The target is ribosome-binding factor A from a Burkholderiaceae bacterium: MKPATKPGRGLRIADQIQRDLAEMIQREVSVERAGLVTLTGVEVTPDYAHAKVYFTIIGAPVEAAQQILDNKAGYFHSLLFKRLTIHTIPRLTFVHDESVVRGIEIDRLIDQANKDLSG

The starting binder is an antibody Fv: VH: QVQLVESGGGLVQPGGSLRLSCAASGFTSRALLMSWVRQAPGKGLEWVSAIDVYSGITYYADSVKGRFTISRDNSKNTLYLQMNSLRAEDTAVYYCARGDYSPEGTLAIAVWGQGTLVTVSS VL: QSALTQPASVSGSPGQSITISCTGTSSDIGKYDFVSWYQQHPGKAPKLMIYGVSTRPSGVSNRFSGSKSGNTASLTISGLQAGDEADYYCSSFDLRKRKTVFGTGTKVEIK

Computed backbone of the complex, before any changes:
Amino acid sequence: MKPATKPGRGLRIADQIQRDLAEMIQREVSVERAGLVTLTGVEVTPDYAHAKVYFTIIGAPVEAAQQILDNKAGYFHSLLFKRLTIHTIPRLTFVHDESVVRGIEIDRLIDQANKDLSG
Amino acid sequence: QVQLVESGGGLVQPGGSLRLSCAASGFTSRALLMSWVRQAPGKGLEWVSAIDVYSGITYYADSVKGRFTISRDNSKNTLYLQMNSLRAEDTAVYYCARGDYSPEGTLAIAVWGQGTLVTVSS
Amino acid sequence: QSALTQPASVSGSPGQSITISCTGTSSDIGKYDFVSWYQQHPGKAPKLMIYGVSTRPSGVSNRFSGSKSGNTASLTISGLQAGDEADYYCSSFDLRKRKTVFGTGTKVEIK
Repeated sequence: MKPATKPGRGLRIADQIQRDLAEMIQREVSVERAGLVTLTGVEVTPDYAHAKVYFTIIGAPVEAAQQILDNKAGYFHSLLFKRLTIHTIPRLTFVHDESVVRGIEIDRLIDQANKDLSG
Repeated sequence: QVQLVESGGGLVQPGGSLRLSCAASGFTSRALLMSWVRQAPGKGLEWVSAIDVYSGITYYADSVKGRFTISRDNSKNTLYLQMNSLRAEDTAVYYCARGDYSPEGTLAIAVWGQGTLVTVSS
Repeated sequence: QSALTQPASVSGSPGQSITISCTGTSSDIGKYDFVSWYQQHPGKAPKLMIYGVSTRPSGVSNRFSGSKSGNTASLTISGLQAGDEADYYCSSFDLRKRKTVFGTGTKVEIK
């Protein structure tokens, strides 16, 4: 999950978009075709015109999930328009979150080092 | 060196309630699902419930749906299981479990707690 | 949701190889590579031995190997040692139902 260390309206909107999109994806994106998509963060530009939506995937190739999400971005935008009370609904860009993959590799190295010390 | 420590188990009468807690410490950067898994004495492992750490969406085994509620306090890095309307068949060791994303795009329980015993007996 | 089916017990002599089967359906084992295996000694929490069907986490002996064919996964323990005597559980994730499924468990005995 992206750090929630910056308080304010933009952060609340990003969190709300993440929750709403996660529910929409659960209903609208086939796990059979796209696997299980998990949203790890949302970053909204200061003017609220654009949002980067970070995701991870299990059970399918990243490229397949990416294409399905990209194809539905406009549809999700229209659904957010009906749900949110903000003046501008951000246009969505889905970005694979490679930091989760790197975090797993770092944790493996730390676990090995600690095992050597702990015995 | 991620650790999960459960607490809150004990003896309770049928129909009673308990709340289990699981405190997580150490690195947790790759967790996707936090889960409760139980094991009745002399029996196998049974998945009970999970929560998606990002979306907060919750999932339940049919045997506990409507009676148990999983929740998470992100500020304290703590997982909870509220157990209501307890029955004798809920007697088990309850494990807190962390489901990790792997580089291969899979999910597995990489970290288990030590377990806390819940006994439901009249 | 039905548990994954494992034999109740498997036995072998020190130094031998044994194989534990784990049978499910296309939705939990066959279609996806979510199979994992856990070792549990009495009174202890389970320990992850294999994930992603065949991958060993760091620190797990190369005597443990995993595979699958169709809807059946297998854990093979080569060079059996006394410390391998434990209960073994397979597990998978049902993507459609968003639920974890465990096997019925197999006791490995050294004779």

The site centres on the target's strand residues Leu36, Thr38 and Ile58, flanked by helices carrying Ala22, Gln26, Val100 and Ile104. Antibody residues are labelled heavy or light, and numbering is sequential along each chain. All structures here are modelled, so every effect on binding is a prediction rather than a measurement. Each variant is compared with the template, the best design so far.

The first variant puts asparagine in place of heavy Asp52 and arginine in place of light Lys31, and predicted binding is much weaker. The aspartate only grazes target Thr38, while the lysine forms a salt bridge with target Glu32. The variant has no reliable pose, leaving the cause open.

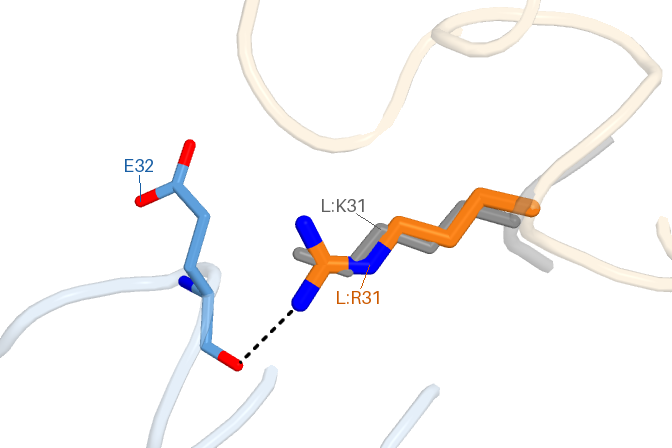
Arginine in place of light Lys31 near target Glu32, with the old side chain gray, the new one orange and the target blue. Only one of the repeated predictions is pictured each time, with dashes for its possible hydrogen bonds; the text follows the consensus of the predictions, so the two can differ.

Asparagine in place of heavy Arg30 leaves predicted binding about the same. The arginine lies against target Ile104 and pairs with target Asp107, whereas asparagine finds no lasting partner and the antibody shifts. That salt bridge appears dispensable, but the template stays.

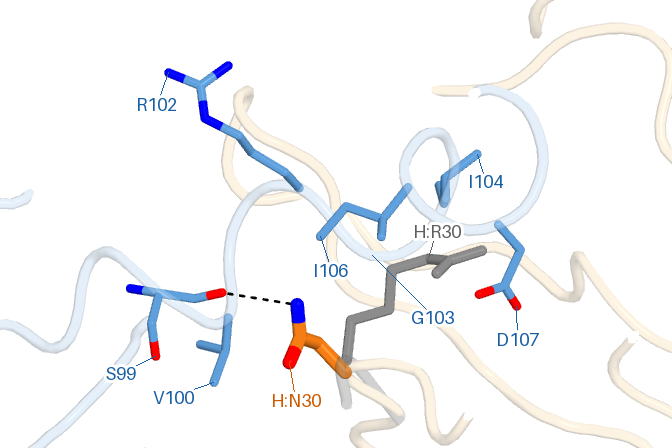
Asparagine in place of heavy Arg30, near target Val100, Ile104 and Asp107.

With arginine in place of light Lys31 and serine in place of light Arg96, predicted binding is weaker. Light Arg96 only brushes target Val31 and Glu32, and no dependable pose emerges. Both variants that replace the salt-bridging lysine lose, though neither isolates that mutation.

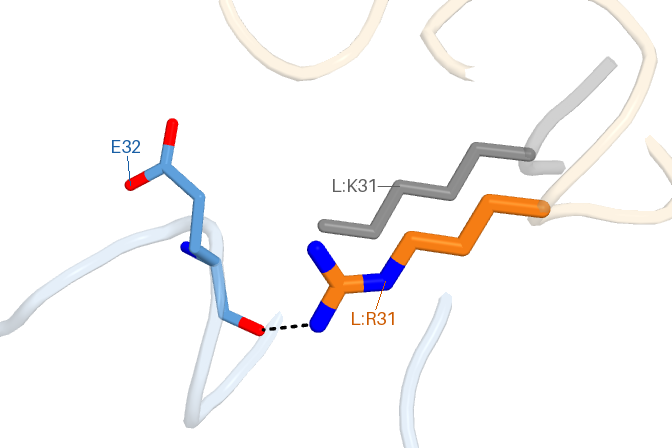
Arginine in place of light Lys31, beside target Glu32.

Pairing asparagine in place of heavy Arg30 with leucine in place of light Phe34 makes predicted binding stronger. Leucine keeps the ring's contacts with target Ile58 and Gly59. The antibody shifts, bringing heavy Tyr101 onto target Thr56 and heavy Pro103 onto target Val101. Since the asparagine alone is neutral, the smaller leucine may let the interface settle differently. Both mutations enter the template.

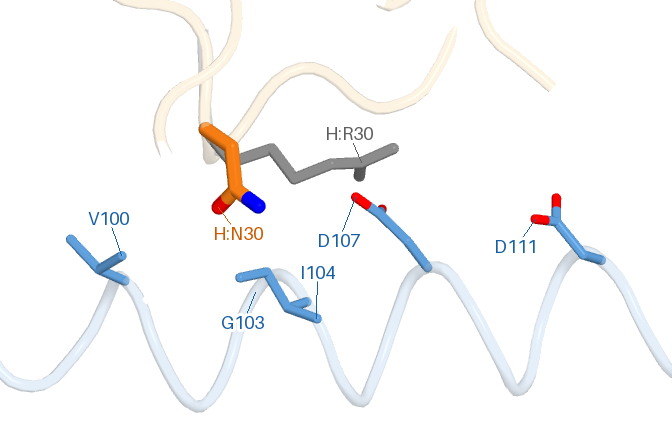
Asparagine in place of heavy Arg30, near target Val100, Gly103 and Ile104.

Arginine in place of heavy Gly105 gives much weaker predicted binding. The glycine makes a backbone hydrogen bond with target Gly59, and the variant has no trustworthy pose. A long side chain may be hard to accommodate in this particular template.

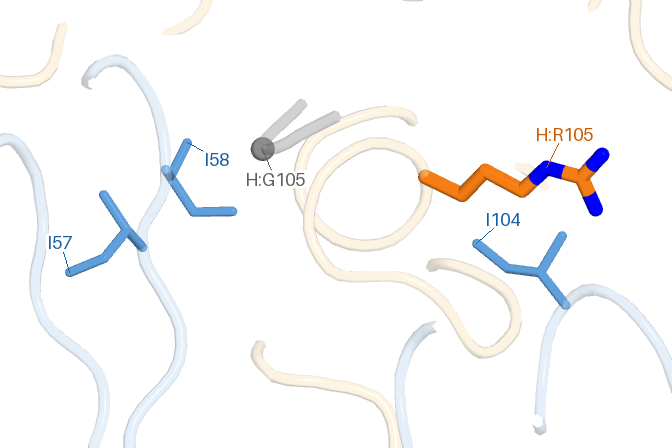
Arginine in place of heavy Gly105, overlaid on the template's pose near target Ile57, Ile58 and Ile104.

With phenylalanine in place of heavy Leu33 and arginine in place of heavy Gly105, predicted binding is stronger. The leucine has no stable contact, but phenylalanine reaches target Leu36. In a shifted pose, the arginine rests against target Ile57 and Val62, and light Tyr51 hydrogen-bonds to target Arg108. Only the phenylalanine separates this variant from the previous one, so its hydrophobic contact may support a pose with room for arginine. Both are kept.

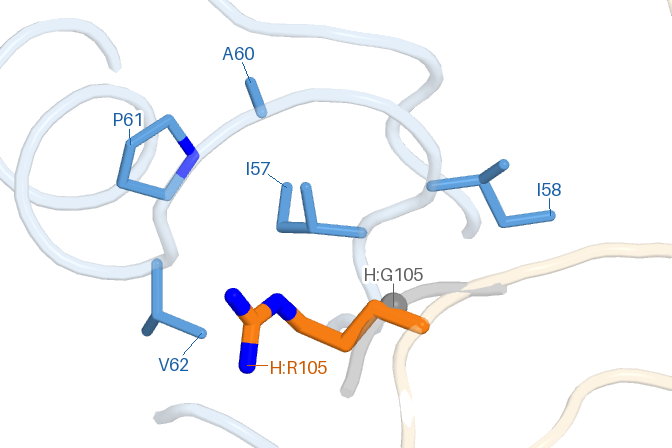
Arginine in place of heavy Gly105, near target Ile57, Ala60 and Val62.

Valine in place of light Arg98 leaves predicted binding essentially unchanged. Either side chain touches target Leu36, suggesting that this contact needs nonpolar atoms more than charge. The template retains arginine.

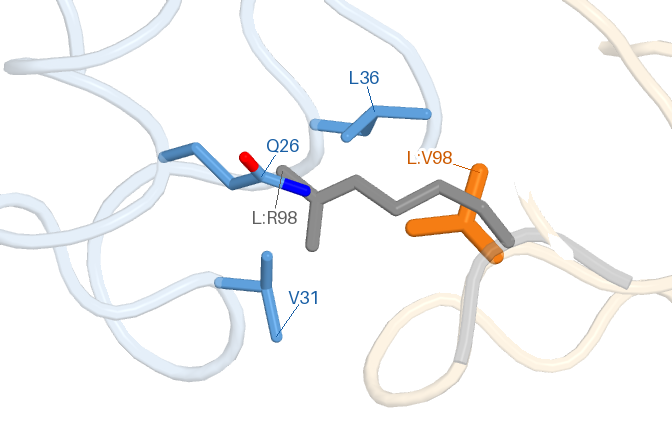
Valine in place of light Arg98, near target Gln26, Val31 and Leu36.

Glycine in place of heavy Ser29, with phenylalanine in place of heavy Leu107, makes predicted binding weaker. Phenylalanine still meets target Ile58, while glycine loses a faint contact with target Val100. The antibody moves, gaining contacts farther along that helix but losing packing on target Ile104 and Arg108, apparently a poor trade.

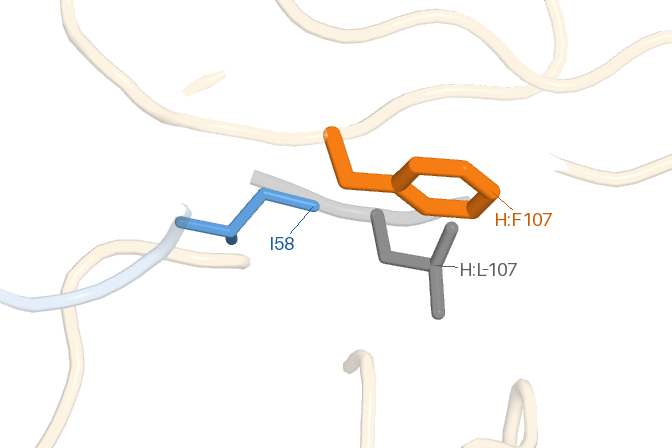
Phenylalanine in place of heavy Leu107, beside target Ile58.

Tyrosine in place of heavy Leu107 yields stronger predicted binding and joins the template. Like leucine, it sits against target Ile58, and heavy Pro103 now also reaches target Glu105. The broad ring may cover the isoleucine better, though the contacts show no specific role for its hydroxyl.

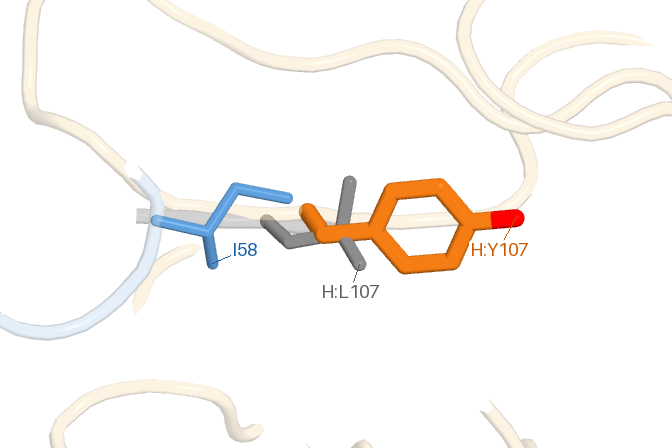
Tyrosine in place of heavy Leu107, beside target Ile58.

With isoleucine in place of heavy Ser29 and glutamine in place of heavy Ile57, predicted binding is far weaker. In the template, the serine touches target Val100, and heavy Ile57 lies against target Ala22 and Glu23. Added bulk at one spot or polarity at the other could hurt, but there is no reliable pose to judge from.

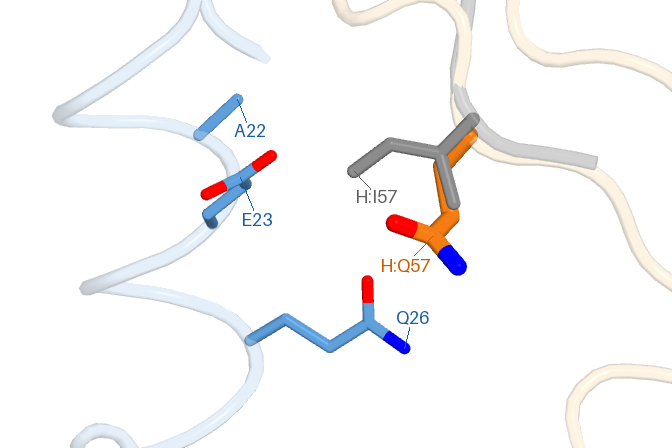
Glutamine in place of heavy Ile57, overlaid on the template's pose near target Ala22, Glu23 and Gln26.

Leucine in place of heavy Tyr54 and tyrosine in place of heavy Pro103 make predicted binding much weaker. The original tyrosine spans target Thr38, Leu39 and Thr40, while the compact, rigid proline nestles against target Val101, Ile104, Glu105 and Arg108. Disturbing either fit might explain why no convincing pose remains.

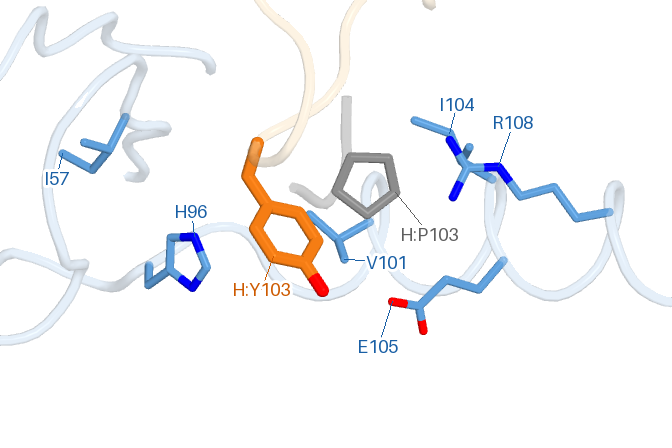
Tyrosine in place of heavy Pro103, overlaid on the template's pose near target Val101, Ile104, Glu105 and Arg108.

For phenylalanine in place of heavy Leu32 plus proline in place of light Leu95, predicted binding is far weaker. Both leucines touch target Ile58, with the heavy one also meeting target Thr38 and the light one target Val31. The ring may crowd the strands, or proline may distort its loop, but the pose is too uncertain to tell.

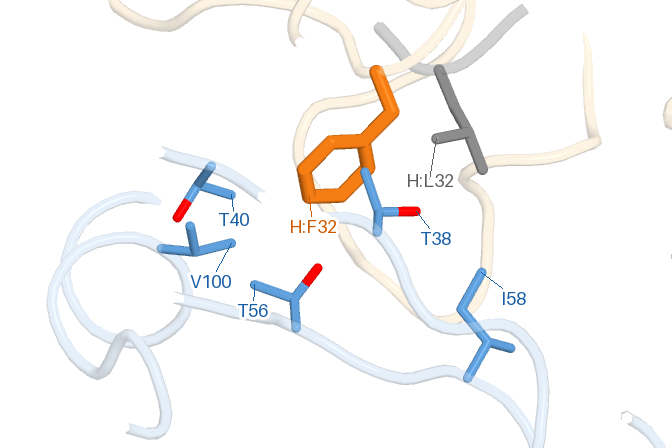
Phenylalanine in place of heavy Leu32, near target Thr38, Thr56 and Ile58.

Glycine in place of heavy Asn30 leaves predicted binding much weaker. The contact with target Ile104 disappears, as does a hydrogen bond from heavy Tyr59 to target Gln26, and heavy Leu32 leaves target Thr38. Glycine's flexibility may loosen the loop and its neighbours.

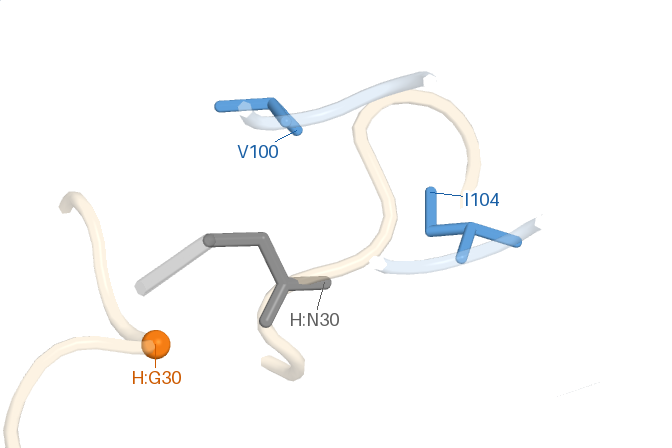
Glycine in place of heavy Asn30, near target Val100 and Ile104.

Restoring glycine in place of heavy Arg105 makes predicted binding far weaker. The backbone bond to target Gly59 survives, but packing against target Ile57 and a hydrogen bond to the backbone of target Ala60 vanish. Heavy Pro103 also slips off target Ile104 and Arg108, so in this template the arginine seems to steady the pose.

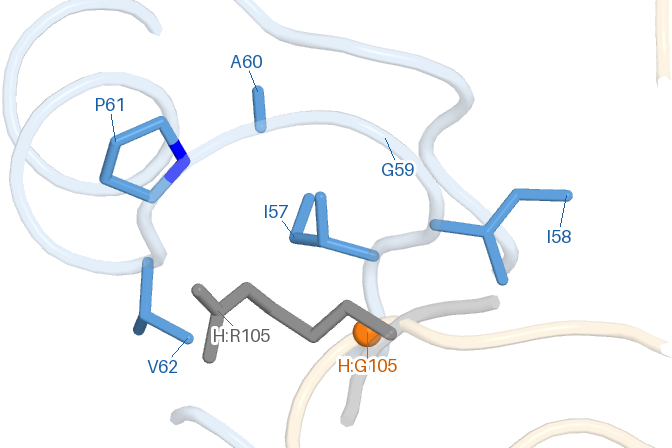
Glycine in place of heavy Arg105, near target Ile57, Gly59 and Ala60.

With glycine in place of heavy Arg105 and leucine in place of heavy Tyr107, predicted binding is again much weaker. Leucine maintains contact with target Ile58, but the arginine's extra contacts are gone and the antibody shifts. Restoring leucine evidently does not compensate.

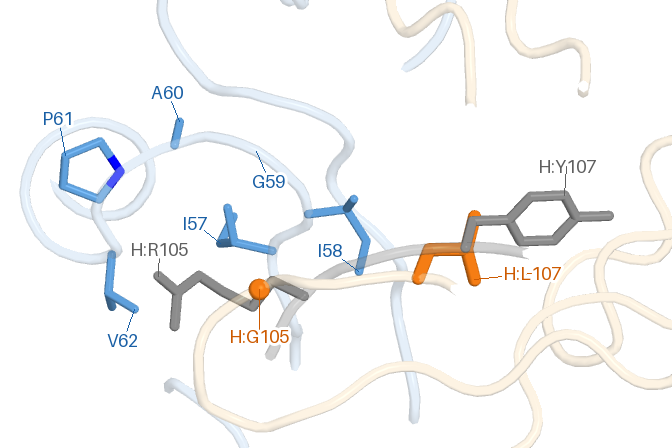
Glycine in place of heavy Arg105 and leucine in place of heavy Tyr107, near target Ile57 through Val62.

The best design carries heavy Asn30, Phe33, Arg105 and Tyr107 with light Leu34. Its predicted binding is far stronger than the starting antibody's, and its interface is confidently modelled.

Its sequence is: VH: QVQLVESGGGLVQPGGSLRLSCAASGFTSNALFMSWVRQAPGKGLEWVSAIDVYSGITYYADSVKGRFTISRDNSKNTLYLQMNSLRAEDTAVYYCARGDYSPERTYAIAVWGQGTLVTVSS VL: QSALTQPASVSGSPGQSITISCTGTSSDIGKYDLVSWYQQHPGKAPKLMIYGVSTRPSGVSNRFSGSKSGNTASLTISGLQAGDEADYYCSSFDLRKRKTVFGTGTKVEIK

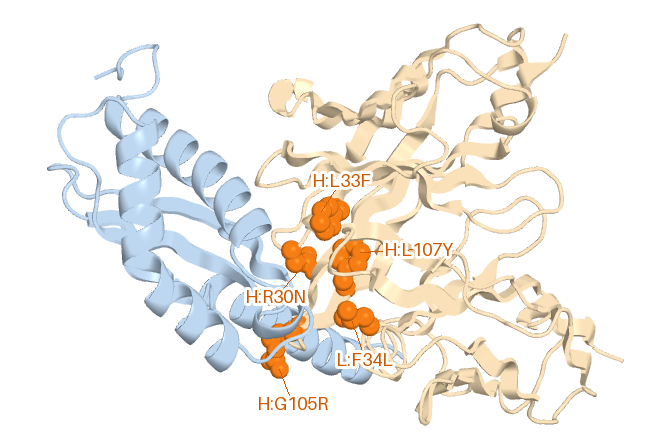
The final complex, with the target pale blue, the binder pale orange and the mutated side chains as orange spheres.

The predictions favor hydrophobic cover for the target's strands: heavy Phe33 on target Leu36, heavy Tyr54 across target Thr38 to Thr40, and heavy Tyr107, heavy Leu32 and light Leu95 around target Ile58. Along the helix bearing target Ile104, they favor compact heavy Pro103 and Asn30, with heavy Glu104 and light Tyr51 as polar partners for target Arg108. Arginine at heavy 105 suits the target loop around Gly59, but is favored only alongside heavy Phe33.

They argue against glycine at heavy 30, or at heavy 105 once that pair is established. The paired mutations involving heavy Ser29, Leu32 or Pro103, or light Lys31, are also best avoided, although the blame within each pair remains unresolved.